The target is an archaeal DNA/RNA-binding protein Alba-like domain-containing protein.

Target sequence: MAEKKGNEKKENTKKKNKTSRPKRRFRINKKIEGKTGTIFIGHEDPFLYFPDMMSYFSRDEIEKVHLKARGKSISNAVNVAEQFKNRFSKEVKVEVKNVDIGTEEVPRKDRKGKIKMSFIDIMMTKLQDSESN

Starting nanobody binder, numbered sequentially along the chain: QVKLQESGGGLVQPGESLTLSCAVSVRLSDLYELGWYRQAPGKQREMVASIDSGGNIDYLDSVKGRFTVSRDNTKNTVKLQMNSLKPEDTAIYYCNAWNLDPDNIRPYWGQGTQVTVSS

Folding the sequences together gives this model.
Amino acid sequence: MAEKKGNEKKENTKKKNKTSRPKRRFRINKKIEGKTGTIFIGHEDPFLYFPDMMSYFSRDEIEKVHLKARGKSISNAVNVAEQFKNRFSKEVKVEVKNVDIGTEEVPRKDRKGKIKMSFIDIMMTKLQDSESN
Amino acid sequence: QVKLQESGGGLVQPGESLTLSCAVSVRLSDLYELGWYRQAPGKQREMVASIDSGGNIDYLDSVKGRFTVSRDNTKNTVKLQMNSLKPEDTAIYYCNAWNLDPDNIRPYWGQGTQVTVSS
Repeated sequence: MAEKKGNEKKENTKKKNKTSRPKRRFRINKKIEGKTGTIFIGHEDPFLYFPDMMSYFSRDEIEKVHLKARGKSISNAVNVAEQFKNRFSKEVKVEVKNVDIGTEEVPRKDRKGKIKMSFIDIMMTKLQDSESN
Repeated sequence: QVKLQESGGGLVQPGESLTLSCAVSVRLSDLYELGWYRQAPGKQREMVASIDSGGNIDYLDSVKGRFTVSRDNTKNTVKLQMNSLKPEDTAIYYCNAWNLDPDNIRPYWGQGTQVTVSS
């Protein structure tokens, strides 16, 4: 069995380029229907969804918010829901009220036909008076 | 650290206009999203208008067509033009910004400016 050598290398400080491109909000697929807000979660970092979640939970006419994702984006939807709930409780208190999972057929993006994809639907609600201070 | 300072609130009659302004302590291009929220007595804070770094704008339905959000990147200011004001627009108006730091993303709020529309 080959022995792995552990050694302490000199720490090489490389200059990190944060982003070399202008920061630009990607287009978030979202909609409001009646008293329900829906945000479709893709592969973007969870924090990019947080302003839209704050916006929807800050509208009296919206009673529930659905986070929907398919396939590889399912874990990201869970991250978005849980991170928002836990990180912004001082701004608004929310809870995950229901989680539905299943399989649906969706059109192939660049080909004819459909494929079956797993989905998740995370339904979140705002707690009234997230805090009376 | 992002600091926000609102101005331009006041007491007006129904149908009148006001312009709110928000001075921002950092370049607006360093922020992910800017906007305005309001809080009326006895109500939760509600979103009024937003503008993101790509120029996409969203409005609360009840203010569409009456309110206009804009930004001036040179002066680091965000404005809310409020036309055709109604008594239900009475609230404290807060400037809001989201920084773009994935390790510490958070909303920032100003101290608020009172808008009162007499009934």

All structures and binding changes here are computed predictions, not measurements.

## Candidate 1

Does D30->P + L31->F + E33->W compromise predicted binding? In the binder's CDR1, D30 and L31 make no lasting contact, while E33 rests on target P51 near the like-charged target D52.

Result: It doesn't; predicted binding strengthens, and this becomes the running best. W33 packs against target P51 and S55 and hydrogen-bonds to target D52, while P30 and F31 make no lasting contact. Binder D52 gains a salt bridge to target K30, though some contacts elsewhere drop away. Relieving charge repulsion plausibly helps, but this candidate cannot separate the edits.

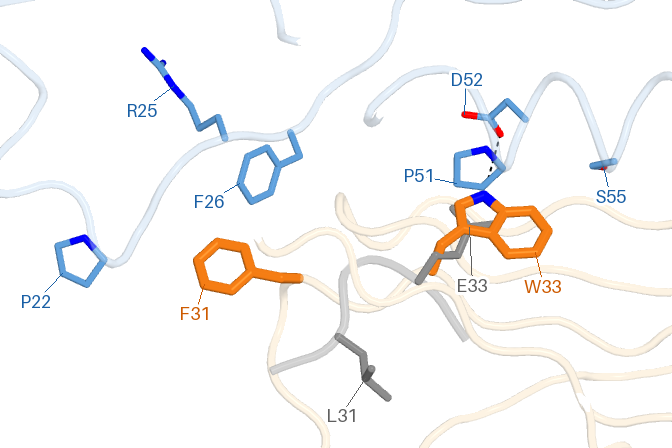
E33->W and L31->F, with old side chains gray, new ones orange, and target residues including R25, P51, D52 and S55 blue. Dashes in these pictures mark polar contacts in a single prediction; the text follows the consensus of the predictions, so the two can differ.

## Candidate 2

Binder I105, in CDR3, lies against target F47. Does I105->P help or hurt?

Result: It helps predicted binding and joins the running best. P105 keeps the F47 contact and makes a backbone hydrogen bond to target R87. Proline may stiffen the loop in a suitable shape.

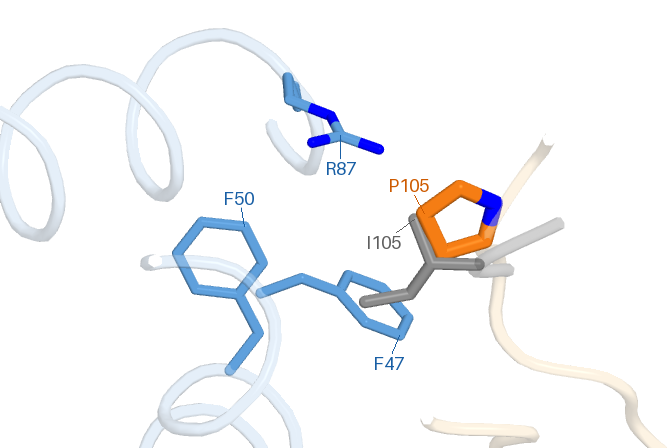
I105->P beside target F47, F50 and R87.

## Candidate 3

Would F31->E + D52->Q + S53->W hurt the binder's grip? F31 leans on target K23. In CDR2, binder D52 pairs with target K30 near target D52, and S53 grazes target R25 and F26.

Result: No, predicted binding holds about steady, and the running best stays. W53 nestles against target F26, I28, L48 and P51, but E31 only brushes target P22, and Q52 trades the salt bridge for a hydrogen bond. Gains and losses may cancel.

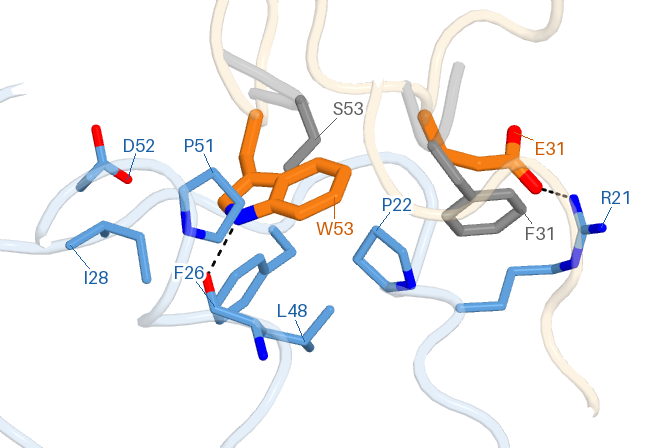
S53->W and F31->E with target P22, F26, I28, L48 and P51.

## Candidate 4

Binder P30 only skims target K23 and R25. Does P30->I compromise binding?

Result: Yes, predicted binding is severely compromised, so P30 stays. I30 finds no stable contact and the binder shifts, with W33 losing target D52 and S55 while binder Y32 meets target F47 and L48. Proline probably matters by shaping CDR1.

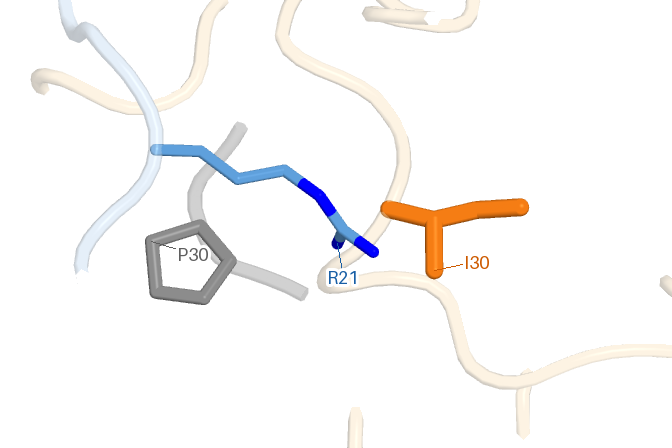
P30->I near target R21, with the earlier binder overlaid on the candidate's pose.

## Candidate 5

Binder P107, in CDR3, sits against target F88. Does P107->Q help or hurt?

Result: It helps in the model and enters the running best. Q107 hydrogen-bonds to target E91, and binder framework residue W109 does too. Donating hydrogen bonds to this carboxylate appears worth more than proline's packing.

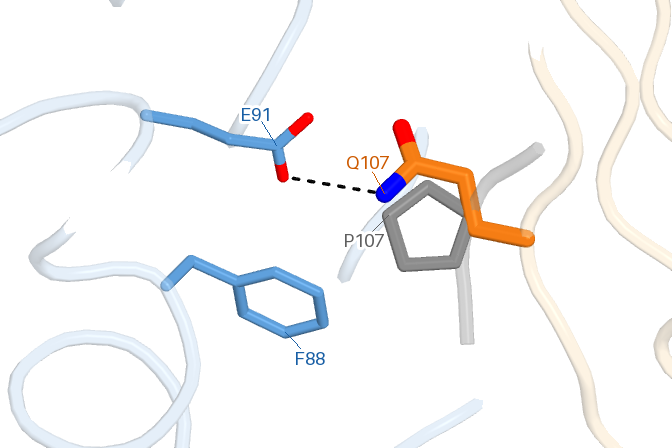
P107->Q beside target F88 and E91.

## Candidate 6

Would N56->Y + P102->N + Q107->V loosen the binder's hold? N56 in CDR2 grazes target K30, P102 in CDR3 has no regular partner, and Q107 hydrogen-bonds to target E91.

Result: Yes, predicted binding weakens, and the edits are dropped. In a shifted pose, Y56 lies against target R27 and K30, N102 brushes target S20, and V107 meets target F88. Binder positions 107 and 109 lose their bonds to E91, a plausible cost, though the other edits may contribute.

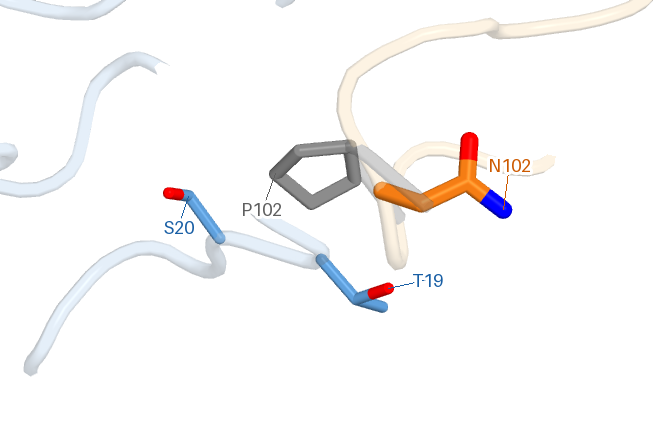
P102->N near target T19 and S20, with the earlier binder overlaid on the candidate's pose.

## Candidate 7

Does F31->L + Y59->W + P105->E compromise binding? Binder F31 lies along target K23, R24 and R25, Y59 in CDR2 makes a backbone hydrogen bond to target R59, and P105 touches target F47.

Result: Yes, modelled binding suffers, and the running best stands. The pose shifts: L31 moves to target R21 and P22, W59 only grazes R59, and E105 keeps F47 but nears target D45. That repulsion could contribute, as could the loss of binder W33's hydrogen bond and binder D52's salt bridge.

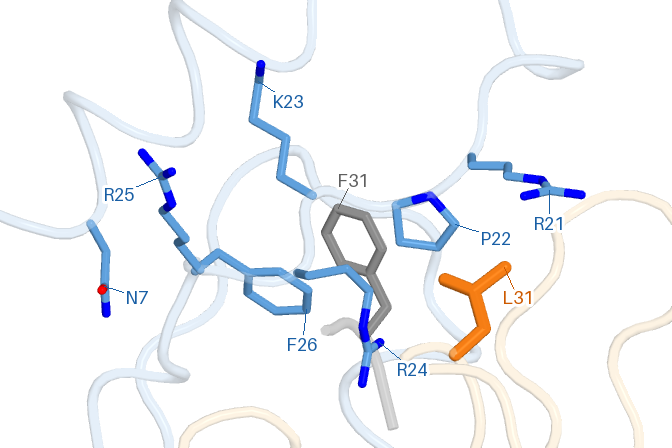
F31->L beside the target stretch from R21 to F26.

## Candidate 8

Binder P30 makes only glancing contact with target R25. Does P30->V help or hurt?

Result: It hurts predicted binding badly and is discarded. V30 has no consistent partner, and the binder adopts a different pose. Valine is close to proline in size, which suggests that the ring's restraint on the backbone is what counts.

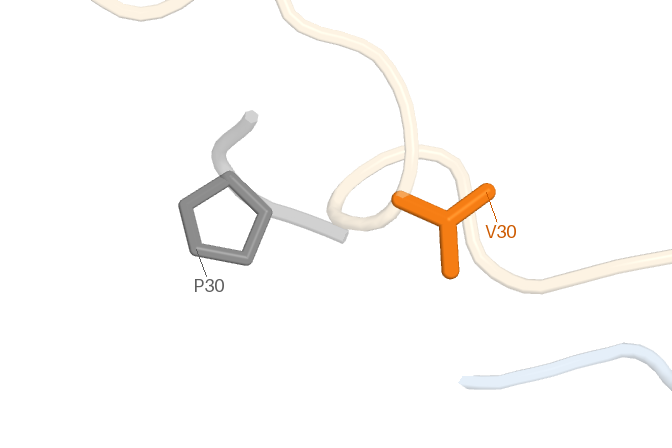
P30->V, with the earlier binder overlaid on the candidate's pose and no target residue near enough to draw.

## Candidate 9

Would D58->Q + W98->V + R106->Y hurt the binder's grip? D58 in CDR2 forms a salt bridge with target R59. In CDR3, W98 contacts target F47, F50, P51, M54 and F88, while R106 skims F47.

Result: Yes, predicted binding weakens greatly, and none of the edits is kept. The model cannot place the binder reliably, so new contacts are unknown. Valine is probably too small for this hydrophobic patch, and glutamine cannot form a salt bridge, but their effects are not separated here.

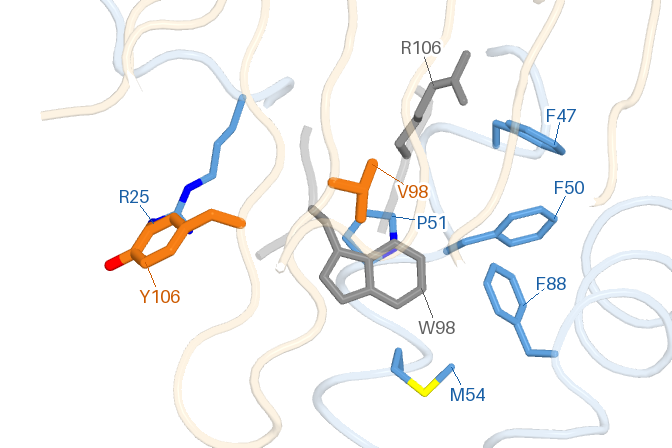
W98->V and R106->Y with target F47, F50, P51, M54 and F88.

## Candidate 10

Binder Q107 hydrogen-bonds to target E91. Does Q107->S compromise binding?

Result: Yes, predicted binding is compromised, so Q107 stays. S107 only brushes target F47 and F88, and binder W109 also loses its bond to E91. Serine is polar but seems too short to reach the carboxylate.

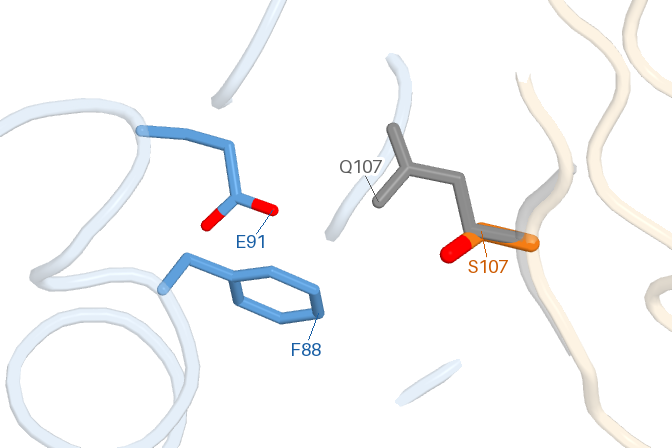
Q107->S with target F88 and E91.

## Candidate 11

Binder Y59 bonds through its backbone to target R59. Does Y59->D help or hurt?

Result: It hurts computed binding and is set aside. Despite their opposite charges, D59 scarcely reaches R59. Binder W33 loses target D52 and S55, and target K30 switches from binder D52 to D58. Tyrosine may help hold CDR2 in register.

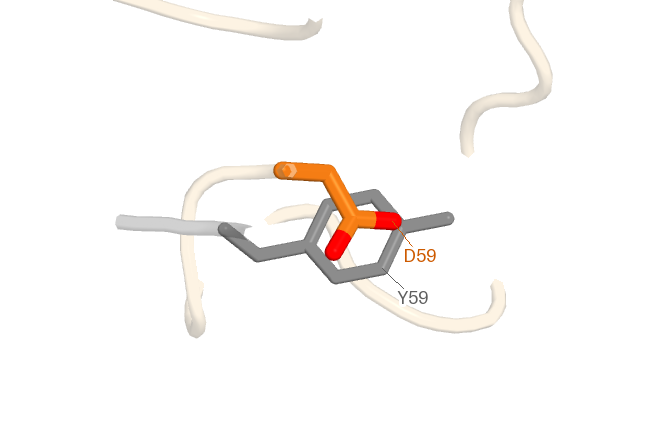
Y59->D, with no target residue near enough to draw.

## Candidate 12

Binder D103, in CDR3, has no lasting target contact. Would D103->A weaken the grip?

Result: No, binding is expected to hold about steady, and the running best is unchanged. A103 also finds no partner, suggesting that this side chain contributes little to the interface.

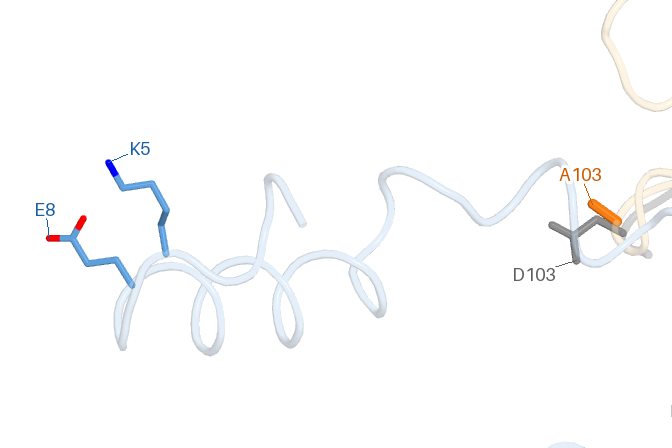
D103->A with target K5 and E8.

## Candidate 13

Binder W98 sits among target F47, F50, P51, M54 and F88. Does W98->A compromise binding?

Result: Yes, predicted binding falls sharply, so W98 stays. No dependable pose emerges. This lone edit shows that the model relies on the tryptophan, probably because its broad ring covers a hydrophobic surface that small side chains cannot.

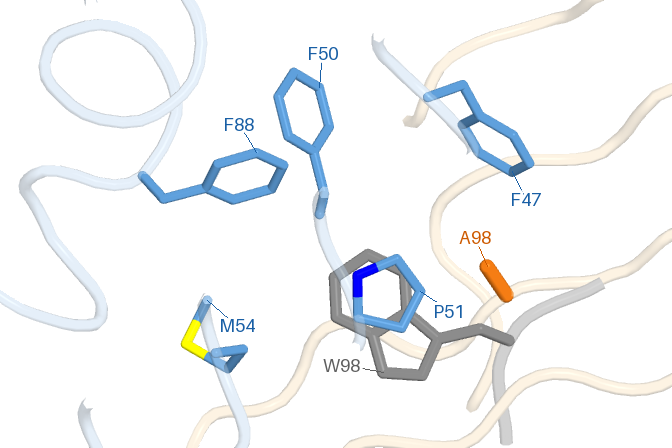
W98->A with target F47, F50, P51, M54 and F88.

## Candidate 14

Does G54->D + G55->S + N56->Q help or hurt? In the binder's CDR2, G54 shares a backbone-to-backbone hydrogen bond with target F26, while G55 and N56 graze target R25 and K30, respectively.

Result: Neither, by prediction, and the running best stands. D54 forms salt bridges with target R25 and R27, while S55 and Q56 make little or no contact. The new charge pairs may only offset the lost backbone bond.

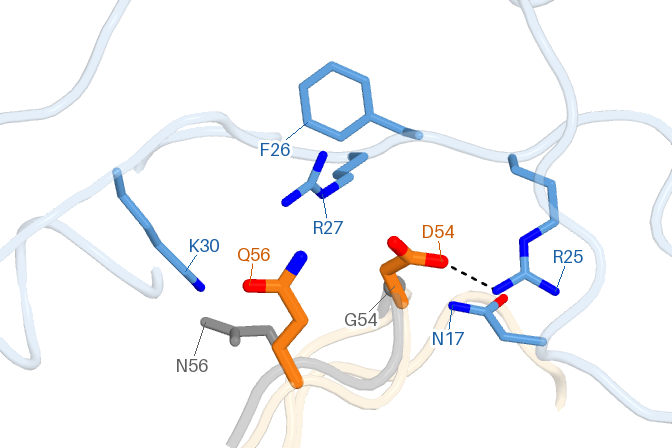
G54->D and N56->Q with target R25, F26, R27 and K30.

## Candidate 15

Binder P30 lightly brushes target R25. Would P30->F hurt the binder's grip?

Result: Yes, predicted binding weakens greatly, and the edit is dropped. F30 makes no stable contact, and the binder docks differently. An aromatic ring fares like isoleucine and valine, again pointing to a loop-shaping role for proline.

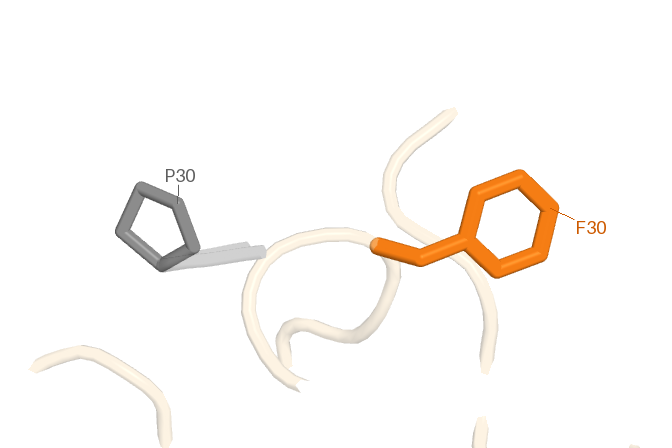
P30->F, with the earlier binder overlaid on the candidate's pose and no target residue near enough to draw.

## Candidate 16

Binder D103 has no regular partner on the target. Does D103->F compromise binding?

Result: No, predicted binding is essentially intact, and the running best keeps D103. F103 makes no lasting contact either. Acidic, small and aromatic residues perform alike here, presumably because none engages the target.

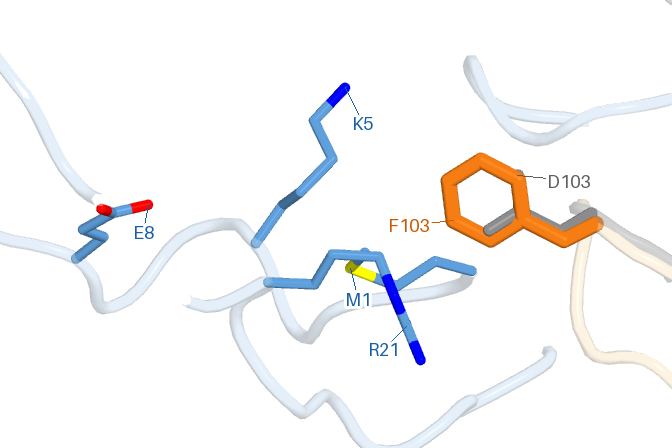
D103->F with target M1, K5, E8 and R21.

## Candidate 17

Binder W33 rests on target P51 and S55 and hydrogen-bonds to target D52. Does W33->E, restoring the starting residue, help or hurt?

Result: It hurts predicted binding severely, so W33 stays. E33 holds no contact in the shifted pose, and binder D52 and S53 lose their bonds to target K30 and F26, respectively. Glutamate likely gives up packing and is repelled by target D52. This reversal isolates W33 as important to the running best.

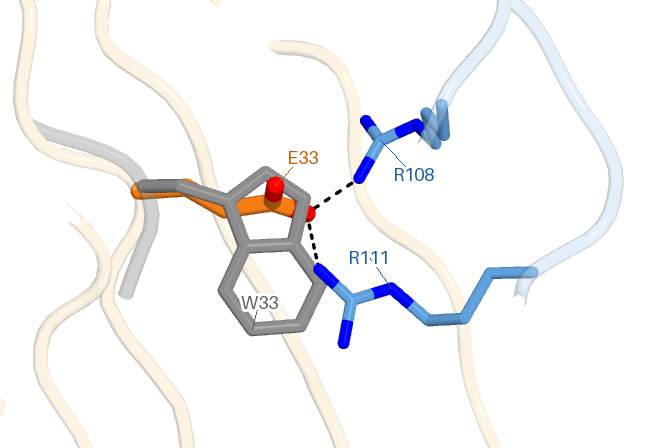
W33->E near target R108 and R111, with the earlier binder overlaid on the candidate's pose.

## Candidate 18

Binder Q107 donates a hydrogen bond to target E91. Would Q107->Y loosen the binder's hold?

Result: No, modelled binding stays about level, and the running best is unchanged. Although the pose shifts, Y107 keeps the hydrogen bond and lies against target F88 and E91. A donor long enough to reach E91 seems to be the requirement.

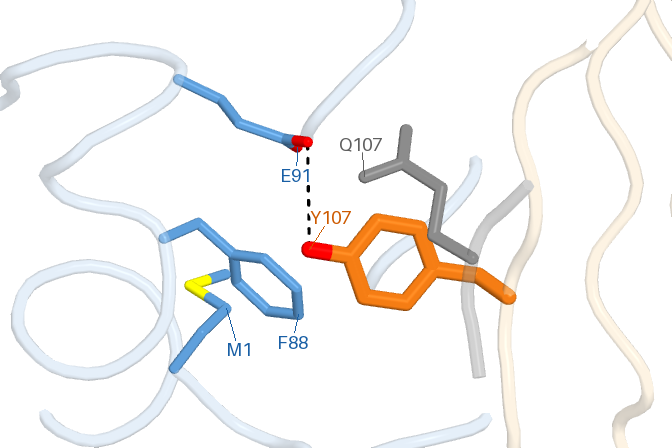
Q107->Y with target M1, F88 and E91.

## The overall best

The best design is candidate 5, carrying D30->P + L31->F + E33->W + I105->P + P107->Q. It is predicted to bind far better than the start, with a confidently modelled interface.

Final sequence: QVKLQESGGGLVQPGESLTLSCAVSVRLSPFYWLGWYRQAPGKQREMVASIDSGGNIDYLDSVKGRFTVSRDNTKNTVKLQMNSLKPEDTAIYYCNAWNLDPDNPRQYWGQGTQVTVSS

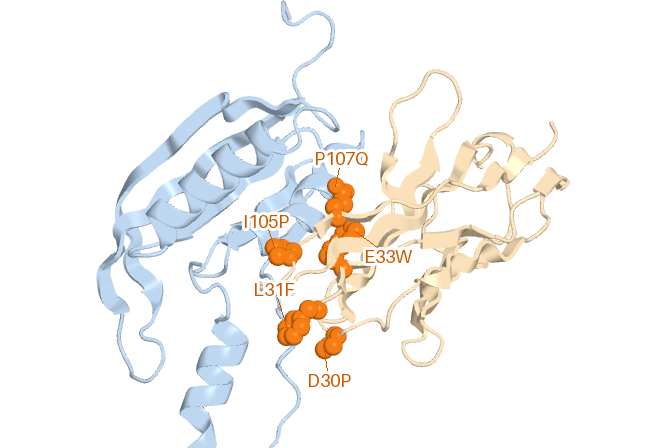
The whole final complex, with the target pale blue, the binder pale orange and side chains that differ from the start as orange spheres.

## What this target wants

The predictions favor two large aromatic anchors on the binder: W98 over target F47, F50, P51, M54 and F88, and W33 against target P51 and S55 with a hydrogen bond to target D52. Binder L100 and P105 extend the nonpolar cover around F47. Proline is preferred at binder positions 30 and 105, probably for loop shape. Position 107 suits a long hydrogen-bond donor, glutamine or tyrosine, that reaches target E91 alongside binder W109.

Around this core, binder F31 lies along target K23 to R25, binder S53 and G54 bond to the backbone of target F26, binder D52 pairs with target K30, and binder D58 and D61 pair with target R59. None of these is tested alone, so their individual worth is uncertain.

The predictions argue against shrinking binder W98, placing an acid at 33 or in place of Y59, exchanging P30 for other hydrophobic residues, or shortening the donor at 107. Position 103 tolerates both substitutions tried, but neither improves predicted binding.